# Reshaping a minibinder against a phasin domain

The target is a phasin domain-containing protein from Gammaproteobacteria.

Target sequence: MYSELFKTFSSQTENMMSPFTSYNEMLVKNIEETTNLQLEAMKKYADIGLNQIKNATAVKDVTSLIEFNTKQAETFTELSQSLIEDGKRMSDIAQSFKGNLDELAATAMKKAAPTA

Starting binder: SPSKEEIKEIKEAYAERAEEQLEEALEIVDDVEENPGSDEETREKLAKAYNLIANGFGDIGVLLSL

Predicted starting complex, target first:
């Protein structure tokens, strides 16, 4: 059950980061904010992954198996909430930049438009 | 079909590879924080760290399925 979750998170992490990679050329003015968000998210996800490896490799008996299952539920909750929150923050940054570009384009078209 | 010992060795290999990739990603993140370079250099480093994290989570998924 949880193995499919981590495979799904690997895929969802890739999907979440891809839009910012694609927008990097267009987001020069916002690069610092995007970079800081990505650094924060990557540290968090790497730490969650390292702790999961530690917990999984510590299972030696029934007592540690029960403890691992309890920590799996906590890890699932933490990772799910983090992915939702970070995805929304990255989407908000991208939407804000797109809105600014649309305003700049509209302003440019107004200045260039001939009087007809 | 693989023995119990072969499954244990496979689990350990995936755990070790996942750990190495996640630790390398953290090293790249630390490097970017300590040595901000050009925007292009930063973008390349973050793309590498991102791929390491994604691959690490993939290996964790396999590890947990065994």

Every structure and effect reported here comes from a computer model's prediction of the interface, not from measurement.

## Contacts along both binder helices

The first mutant changes binder valine 32 to tryptophan and tyrosine 50 to threonine. Val32 rests against target Leu39, while Tyr50 grazes target Met42. Does this mutant at least match the parent, meaning the best design so far?

Prediction: No, it falls far short. Trp32 reaches target Thr35 as well as Leu39, and Thr50 still grazes Met42. These contacts don't explain the drop, and neither replacement can be blamed individually.

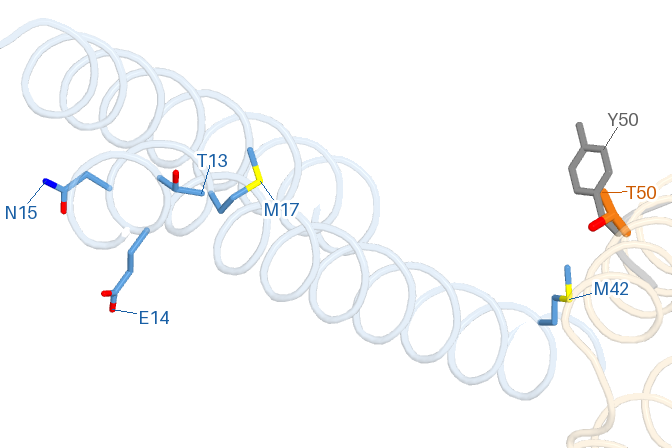
Binder tyrosine 50 (old side chain, gray) to threonine (new, orange), with target residues including Met17 and Met42 in blue. The close-ups each come from a single predicted structure, whose polar contacts are dashed; the text counts only contacts that most of the models share.

Binder glycine 61, in the second helix, has no lasting contact with the target. Does changing it to alanine make a better or a worse binder?

Prediction: Neither; it stays comparable. Ala61 makes no lasting contact either. Alanine generally suits a helix better than glycine, but no benefit shows here, and the parent stays.

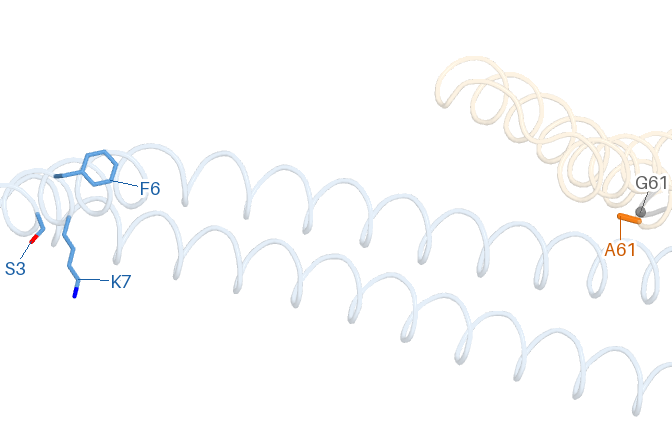
Binder glycine 61 to alanine, with target Ser3, Phe6 and Lys7.

In the first helix, binder Ala18 sits against target Ile53. Does changing alanine 18 to leucine damage the interface?

Prediction: Yes, binding likely suffers badly. The model cannot place this mutant on the target with confidence, so there are no new contacts to read. The space beside Ile53 may be too tight for leucine.

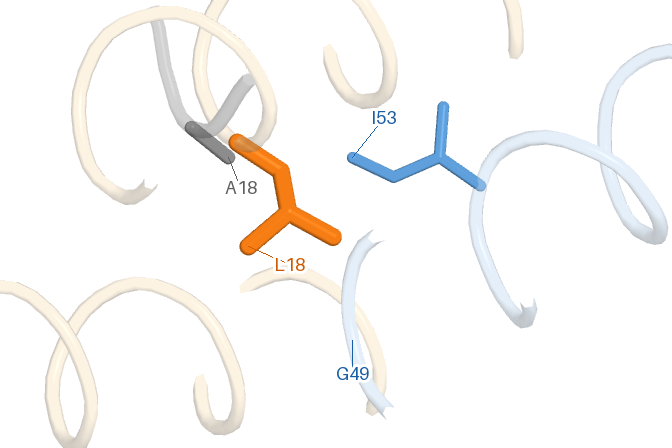
Binder alanine 18 to leucine, with target Gly49 and Ile53.

Binder Phe57, in the second helix, lies against target Tyr45, Gly49 and Leu79. Is phenylalanine 57 to tryptophan beneficial, detrimental or neutral?

Prediction: Beneficial, and this mutant becomes the parent. Trp57 donates a hydrogen bond to the backbone of target Tyr45 and presses against Ile48, Gly49 and Gln52. Glycine has no side chain, so it probably leaves room for a broad, flat ring. Tryptophan can cover that space while supplying a ring NH that phenylalanine lacks.

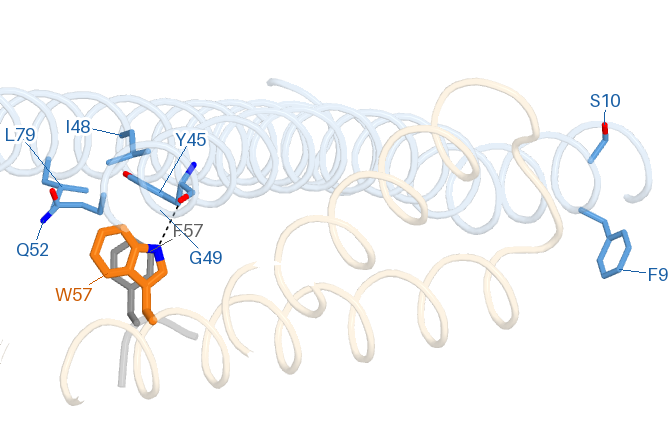
Binder phenylalanine 57 to tryptophan, with target Tyr45, Ile48, Gly49, Gln52 and Leu79.

## The first helix beside target Leu39 and Lys43

Binder Glu33 forms a salt bridge with target Lys43. Is glutamate 33 to methionine harmful or helpful?

Prediction: Neither, apparently, so the parent stays. Met33 gives up the salt bridge and leans on target Leu39. Elsewhere, binder Ala49 meets target Met42, and binder Val29 loses touch with Lys43. Either the new packing compensates or the charge pair contributes little.

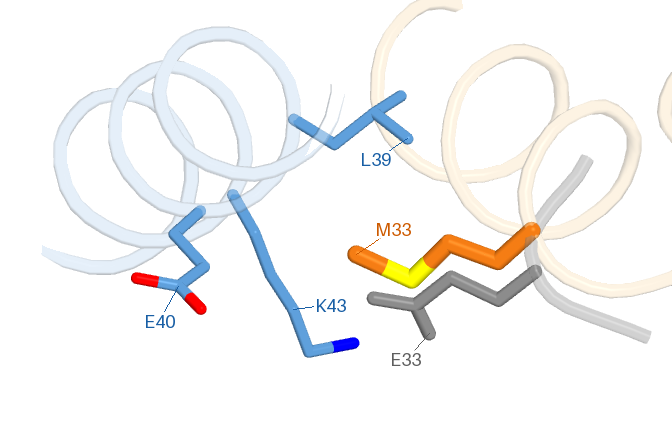
Binder glutamate 33 to methionine, with target Leu39, Glu40 and Lys43.

Binder Leu26 touches target Lys43 and Ala46, and binder Val32 touches target Leu39. Does changing leucine 26 to tyrosine together with valine 32 to methionine give a stronger binder, a weaker one or no change?

Prediction: A weaker binder. Met32 keeps Leu39 and Tyr26 keeps Lys43, but target Ala46 loses contact with both position 26 and binder Ile53. The larger side chains may fit less closely, though their effects cannot be separated.

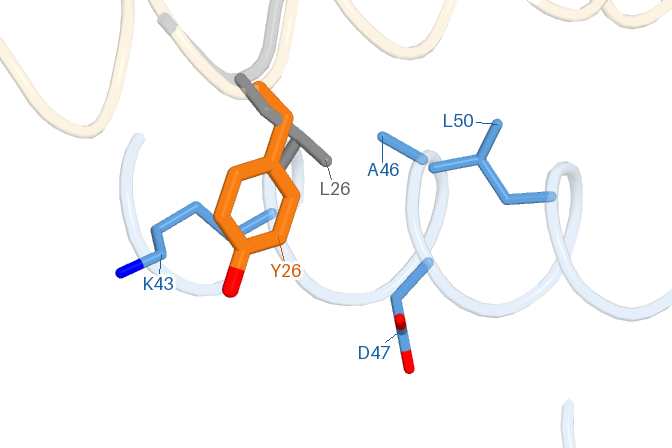
Binder leucine 26 to tyrosine, with target Lys43, Ala46, Asp47 and Leu50.

## The second helix across the target's face

Binder Trp57 hydrogen-bonds to the backbone of target Tyr45 and covers Ile48, Gly49 and Gln52. Does tryptophan 57 to valine give a binder at least as good as the parent?

Prediction: No, it falls well below. Val57 holds no lasting contact with the target, and binder Ile53 loses target Ala46. Valine is hydrophobic but probably too short to reach the surface the ring covers.

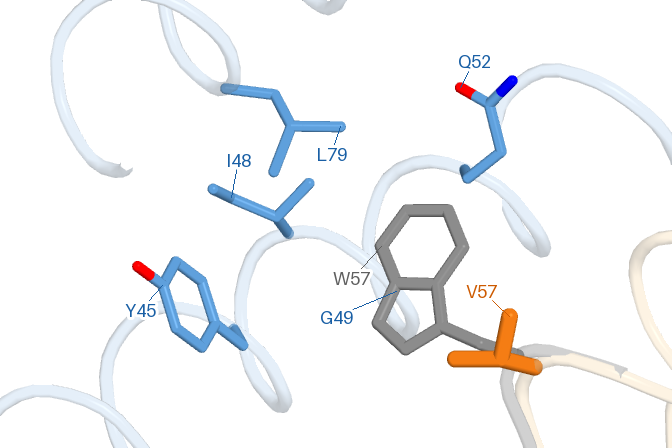
Binder tryptophan 57 to valine, with target Tyr45, Ile48, Gly49, Gln52 and Leu79.

Starting again from the parent, with its ring over target Gly49, does binder tryptophan 57 to arginine make a better or a worse binder?

Prediction: A much worse binder. No reliable bound arrangement emerges. Arginine is long and can donate hydrogen bonds, but it is also flexible and charged, which suggests that this largely nonpolar patch needs an aromatic ring more than reach alone.

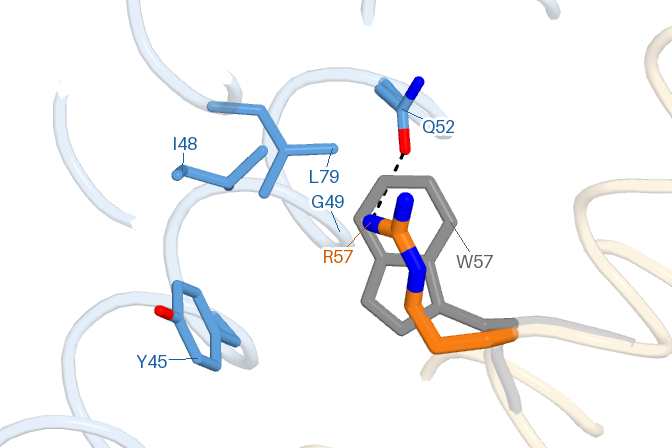
Binder tryptophan 57 to arginine, with target Tyr45, Ile48, Gly49, Gln52 and Leu79.

Binder Leu46 nestles against target Leu39 and Met42, and binder Leu63 against target Ala56. Does changing both leucine 46 and leucine 63 to arginine damage the interface?

Prediction: Yes, binding likely suffers. Arg46 touches target Thr35 and Leu39 but loses Met42, and Arg63 only brushes target Ala56 and Thr57. Binder Trp57 also loses target Gln52. Putting charges against nonpolar partners is a plausible cause, though either replacement could be responsible.

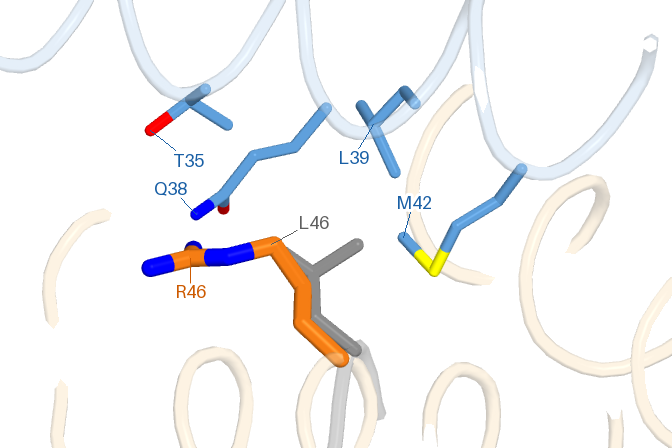
Binder leucine 46 to arginine, with target Thr35, Gln38, Leu39 and Met42.

## Along the first helix

Binder Leu22 contacts target Ala46, Gly49 and Leu50. Which label fits leucine 22 to phenylalanine: beneficial, detrimental or neutral?

Prediction: Neutral, and the parent is unchanged. Phe22 keeps all those partners and adds target Ile53. Binder Ala49 gains target Met42, while binder Leu63 loses target Ala56. The site seems to accept either hydrophobic side chain.

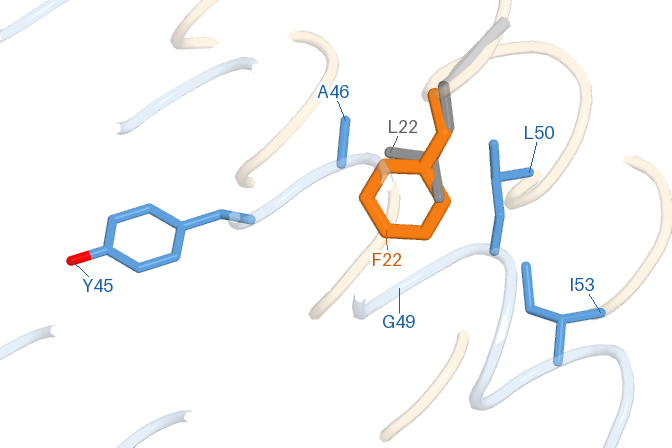
Binder leucine 22 to phenylalanine, with target Tyr45, Ala46, Gly49, Leu50 and Ile53.

Binder alanine 18 to leucine comes up again, now in the parent carrying Trp57, where Ala18 still meets target Ile53. Is it harmful or helpful here?

Prediction: Very harmful, apparently. Once more the model finds no dependable placement for the binder. Seeing this in both backgrounds supports the inference that position 18 has little spare room.

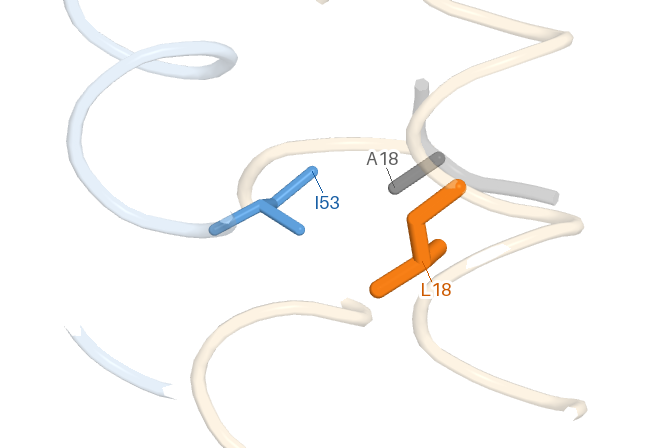
Binder alanine 18 to leucine, with target Ile53.

The parent retains the salt bridge between binder Glu33 and target Lys43. Does glutamate 33 to aspartate mean stronger binding, weaker binding or no change?

Prediction: No real change, so Glu33 stays. The shorter Asp33 misses the salt bridge and only skims target Leu39, and binder Val29 loses Lys43. With methionine also tolerated, this charge pair looks dispensable.

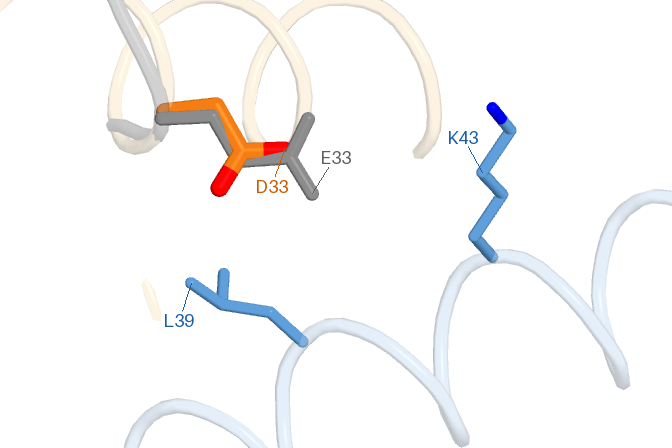
Binder glutamate 33 to aspartate, with target Leu39 and Lys43.

## Around target Met42 and Phe68

Binder Tyr50 makes only glancing contact with target Met42. Does tyrosine 50 to isoleucine at least equal the parent?

Prediction: Yes, it matches the parent, without displacing it. Ile50 sits more firmly against Met42, but that extra nonpolar contact appears to count for little.

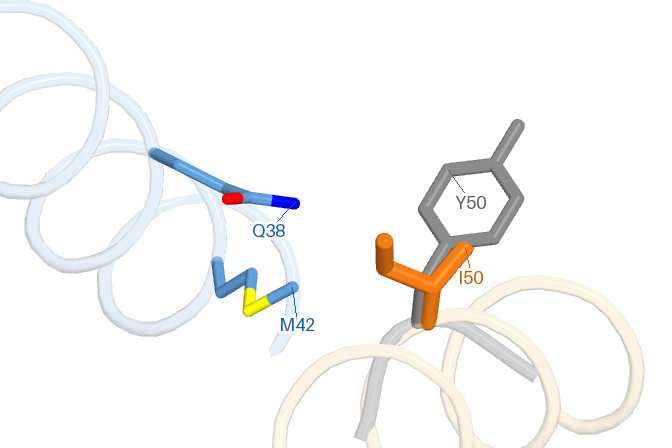
Binder tyrosine 50 to isoleucine, with target Gln38 and Met42.

The next mutant changes binder tyrosine 50 to arginine and leucine 64 to isoleucine. Tyr50 grazes target Met42, while Leu64, near the end of the second helix, touches target Phe68. Is the result a better or a worse binder?

Prediction: A better binder, and both replacements pass into the new parent. Arg50 lies along Met42 and hydrogen-bonds to target Gln38. Ile64 keeps Phe68 and adds target Gln52, although binder Ile53 loses target Ala46. Arginine's nonpolar stem and polar tip may suit its mixed surroundings, and isoleucine's branching may fit its site better. Neither is tested alone, so the credit belongs to the pair.

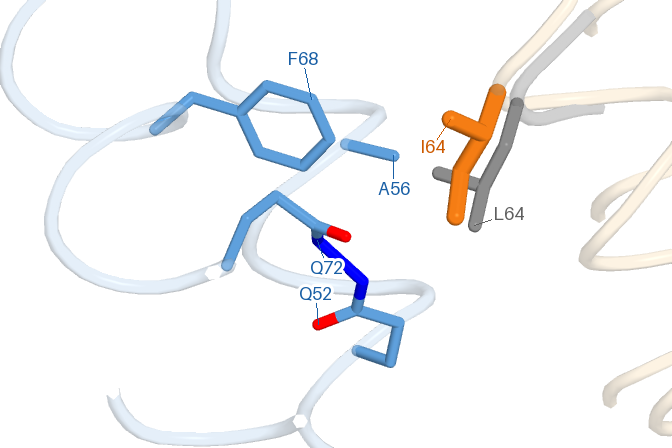
Binder leucine 64 to isoleucine, with target Gln52, Ala56, Phe68 and Gln72.

## The two ends of the interface

Binder Val29 touches target Leu39, Met42 and Lys43, while binder Asp39 just brushes target Ile31. Does valine 29 to leucine, combined with aspartate 39 to tyrosine, damage the interface?

Prediction: No, binding likely holds, and the parent stays. Leu29 keeps the same partners, and Tyr39 settles against Ile31. Binder Asp30 gains a salt bridge to target Lys43, binder Glu33 meets target Leu39, and binder Ile53 regains target Ala46. Binder Arg50 loses its hydrogen bond to target Gln38, so gains and losses may cancel.

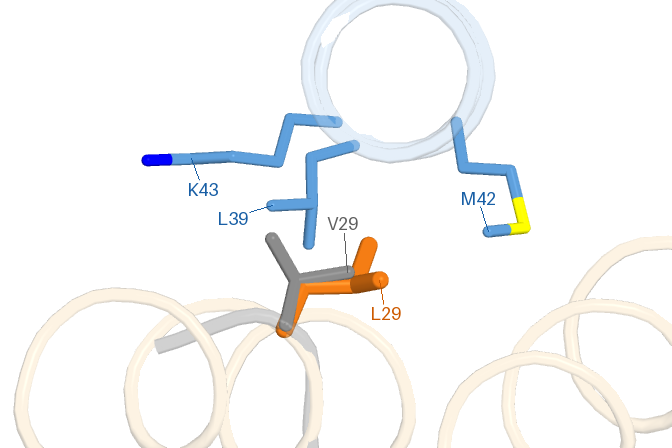
Binder valine 29 to leucine, with target Leu39, Met42 and Lys43.

Now binder aspartate 39 to tyrosine is tried alone, at the same light contact with target Ile31. Is it beneficial, detrimental or neutral?

Prediction: Neutral, and it is not kept. Tyr39 again rests on Ile31, and binder Ile53 recovers target Ala46. A ring should suit isoleucine better than a carboxylate does, but this contact may be too peripheral to matter.

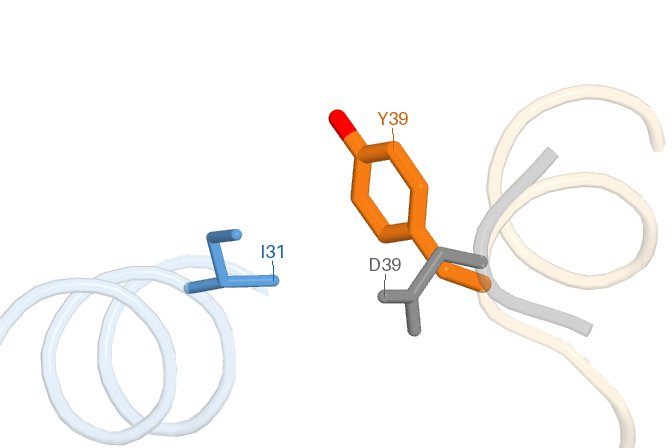
Binder aspartate 39 to tyrosine, with target Ile31.

At the other end, binder Lys11 in the first helix has no persistent target contact. Is lysine 11 to arginine harmful or helpful?

Prediction: Neither, apparently, so Lys11 remains. Arg11 hydrogen-bonds to the backbone of target Ala56, and binder Ile53 again meets target Ala46. An exposed hydrogen bond competes with water, which may explain the lack of gain.

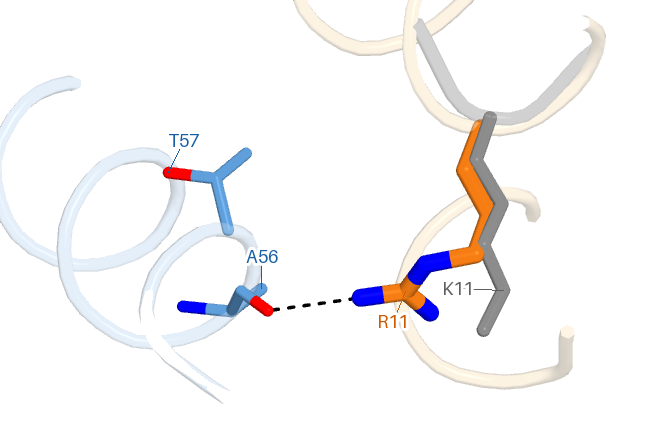
Binder lysine 11 to arginine, with target Ala56 and Thr57.

In the parent, binder Lys11 stays clear of the target and binder Asp39 skims target Ile31. Do lysine 11 to arginine and aspartate 39 to tyrosine together give a stronger binder, a weaker one or no change?

Prediction: No appreciable change, and the parent stands. Arg11 bonds to the backbone of target Ala56, Tyr39 rests on target Ile31, and binder Ile53 touches target Ala46. Even combined, these edge contacts seem to add little.

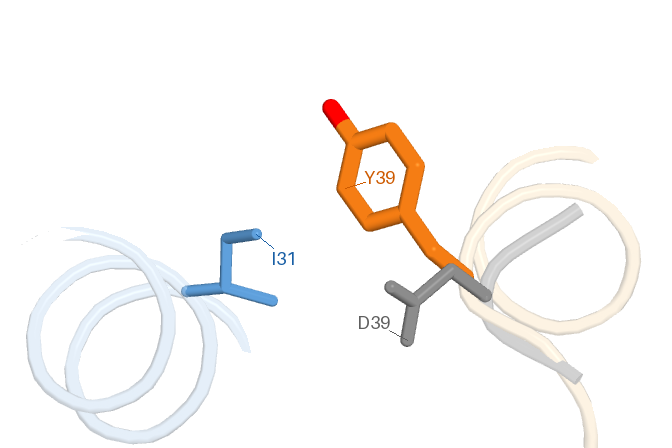
Binder aspartate 39 to tyrosine in the double mutant, with target Ile31.

## What this target wants from a binder

The best design carries three replacements: phenylalanine 57 to tryptophan, tyrosine 50 to arginine and leucine 64 to isoleucine. It is predicted to bind far better than the starting design, with a confidently modelled interface.

Final binder: SPSKEEIKEIKEAYAERAEEQLEEALEIVDDVEENPGSDEETREKLAKARNLIANGWGDIGVLISL

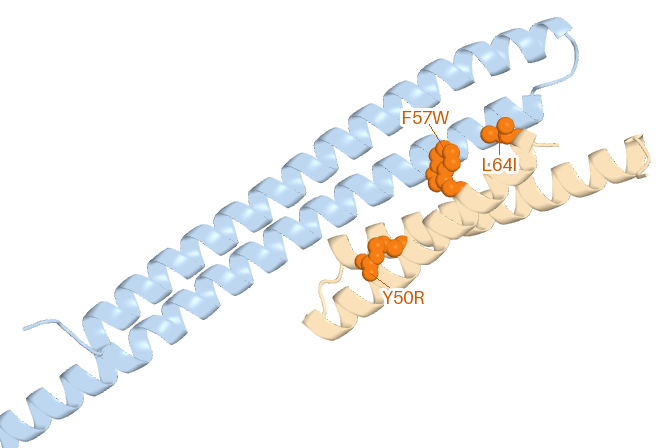
The final complex, with the target in pale blue, the binder in pale orange and the changed side chains as orange spheres.

The predictions favor a mostly nonpolar face laid along the target helix from Leu39 to Ile53. On the binder, that means tryptophan at 57, covering target Gly49 and bonding to the Tyr45 backbone, and a small alanine at 18 against target Ile53. Hydrophobic side chains at binder positions 22, 26, 29, 32, 46, 53, 60 and 63 complete the face, with room for phenylalanine at 22 and leucine at 29. Binder Arg50 and Ile64 are favored as a pair, reaching target Gln38 and Met42, and Gln52 and Phe68, respectively.

The predictions argue against leucine at binder position 18 and valine or arginine at 57. Larger residues at 26 and 32, threonine at 50 and arginine at 46 and 63 also deserve caution, though each appears only in a double mutant. The salt bridge at 33 looks optional, and extra edge contacts at 11 and 39 bring no predicted gain.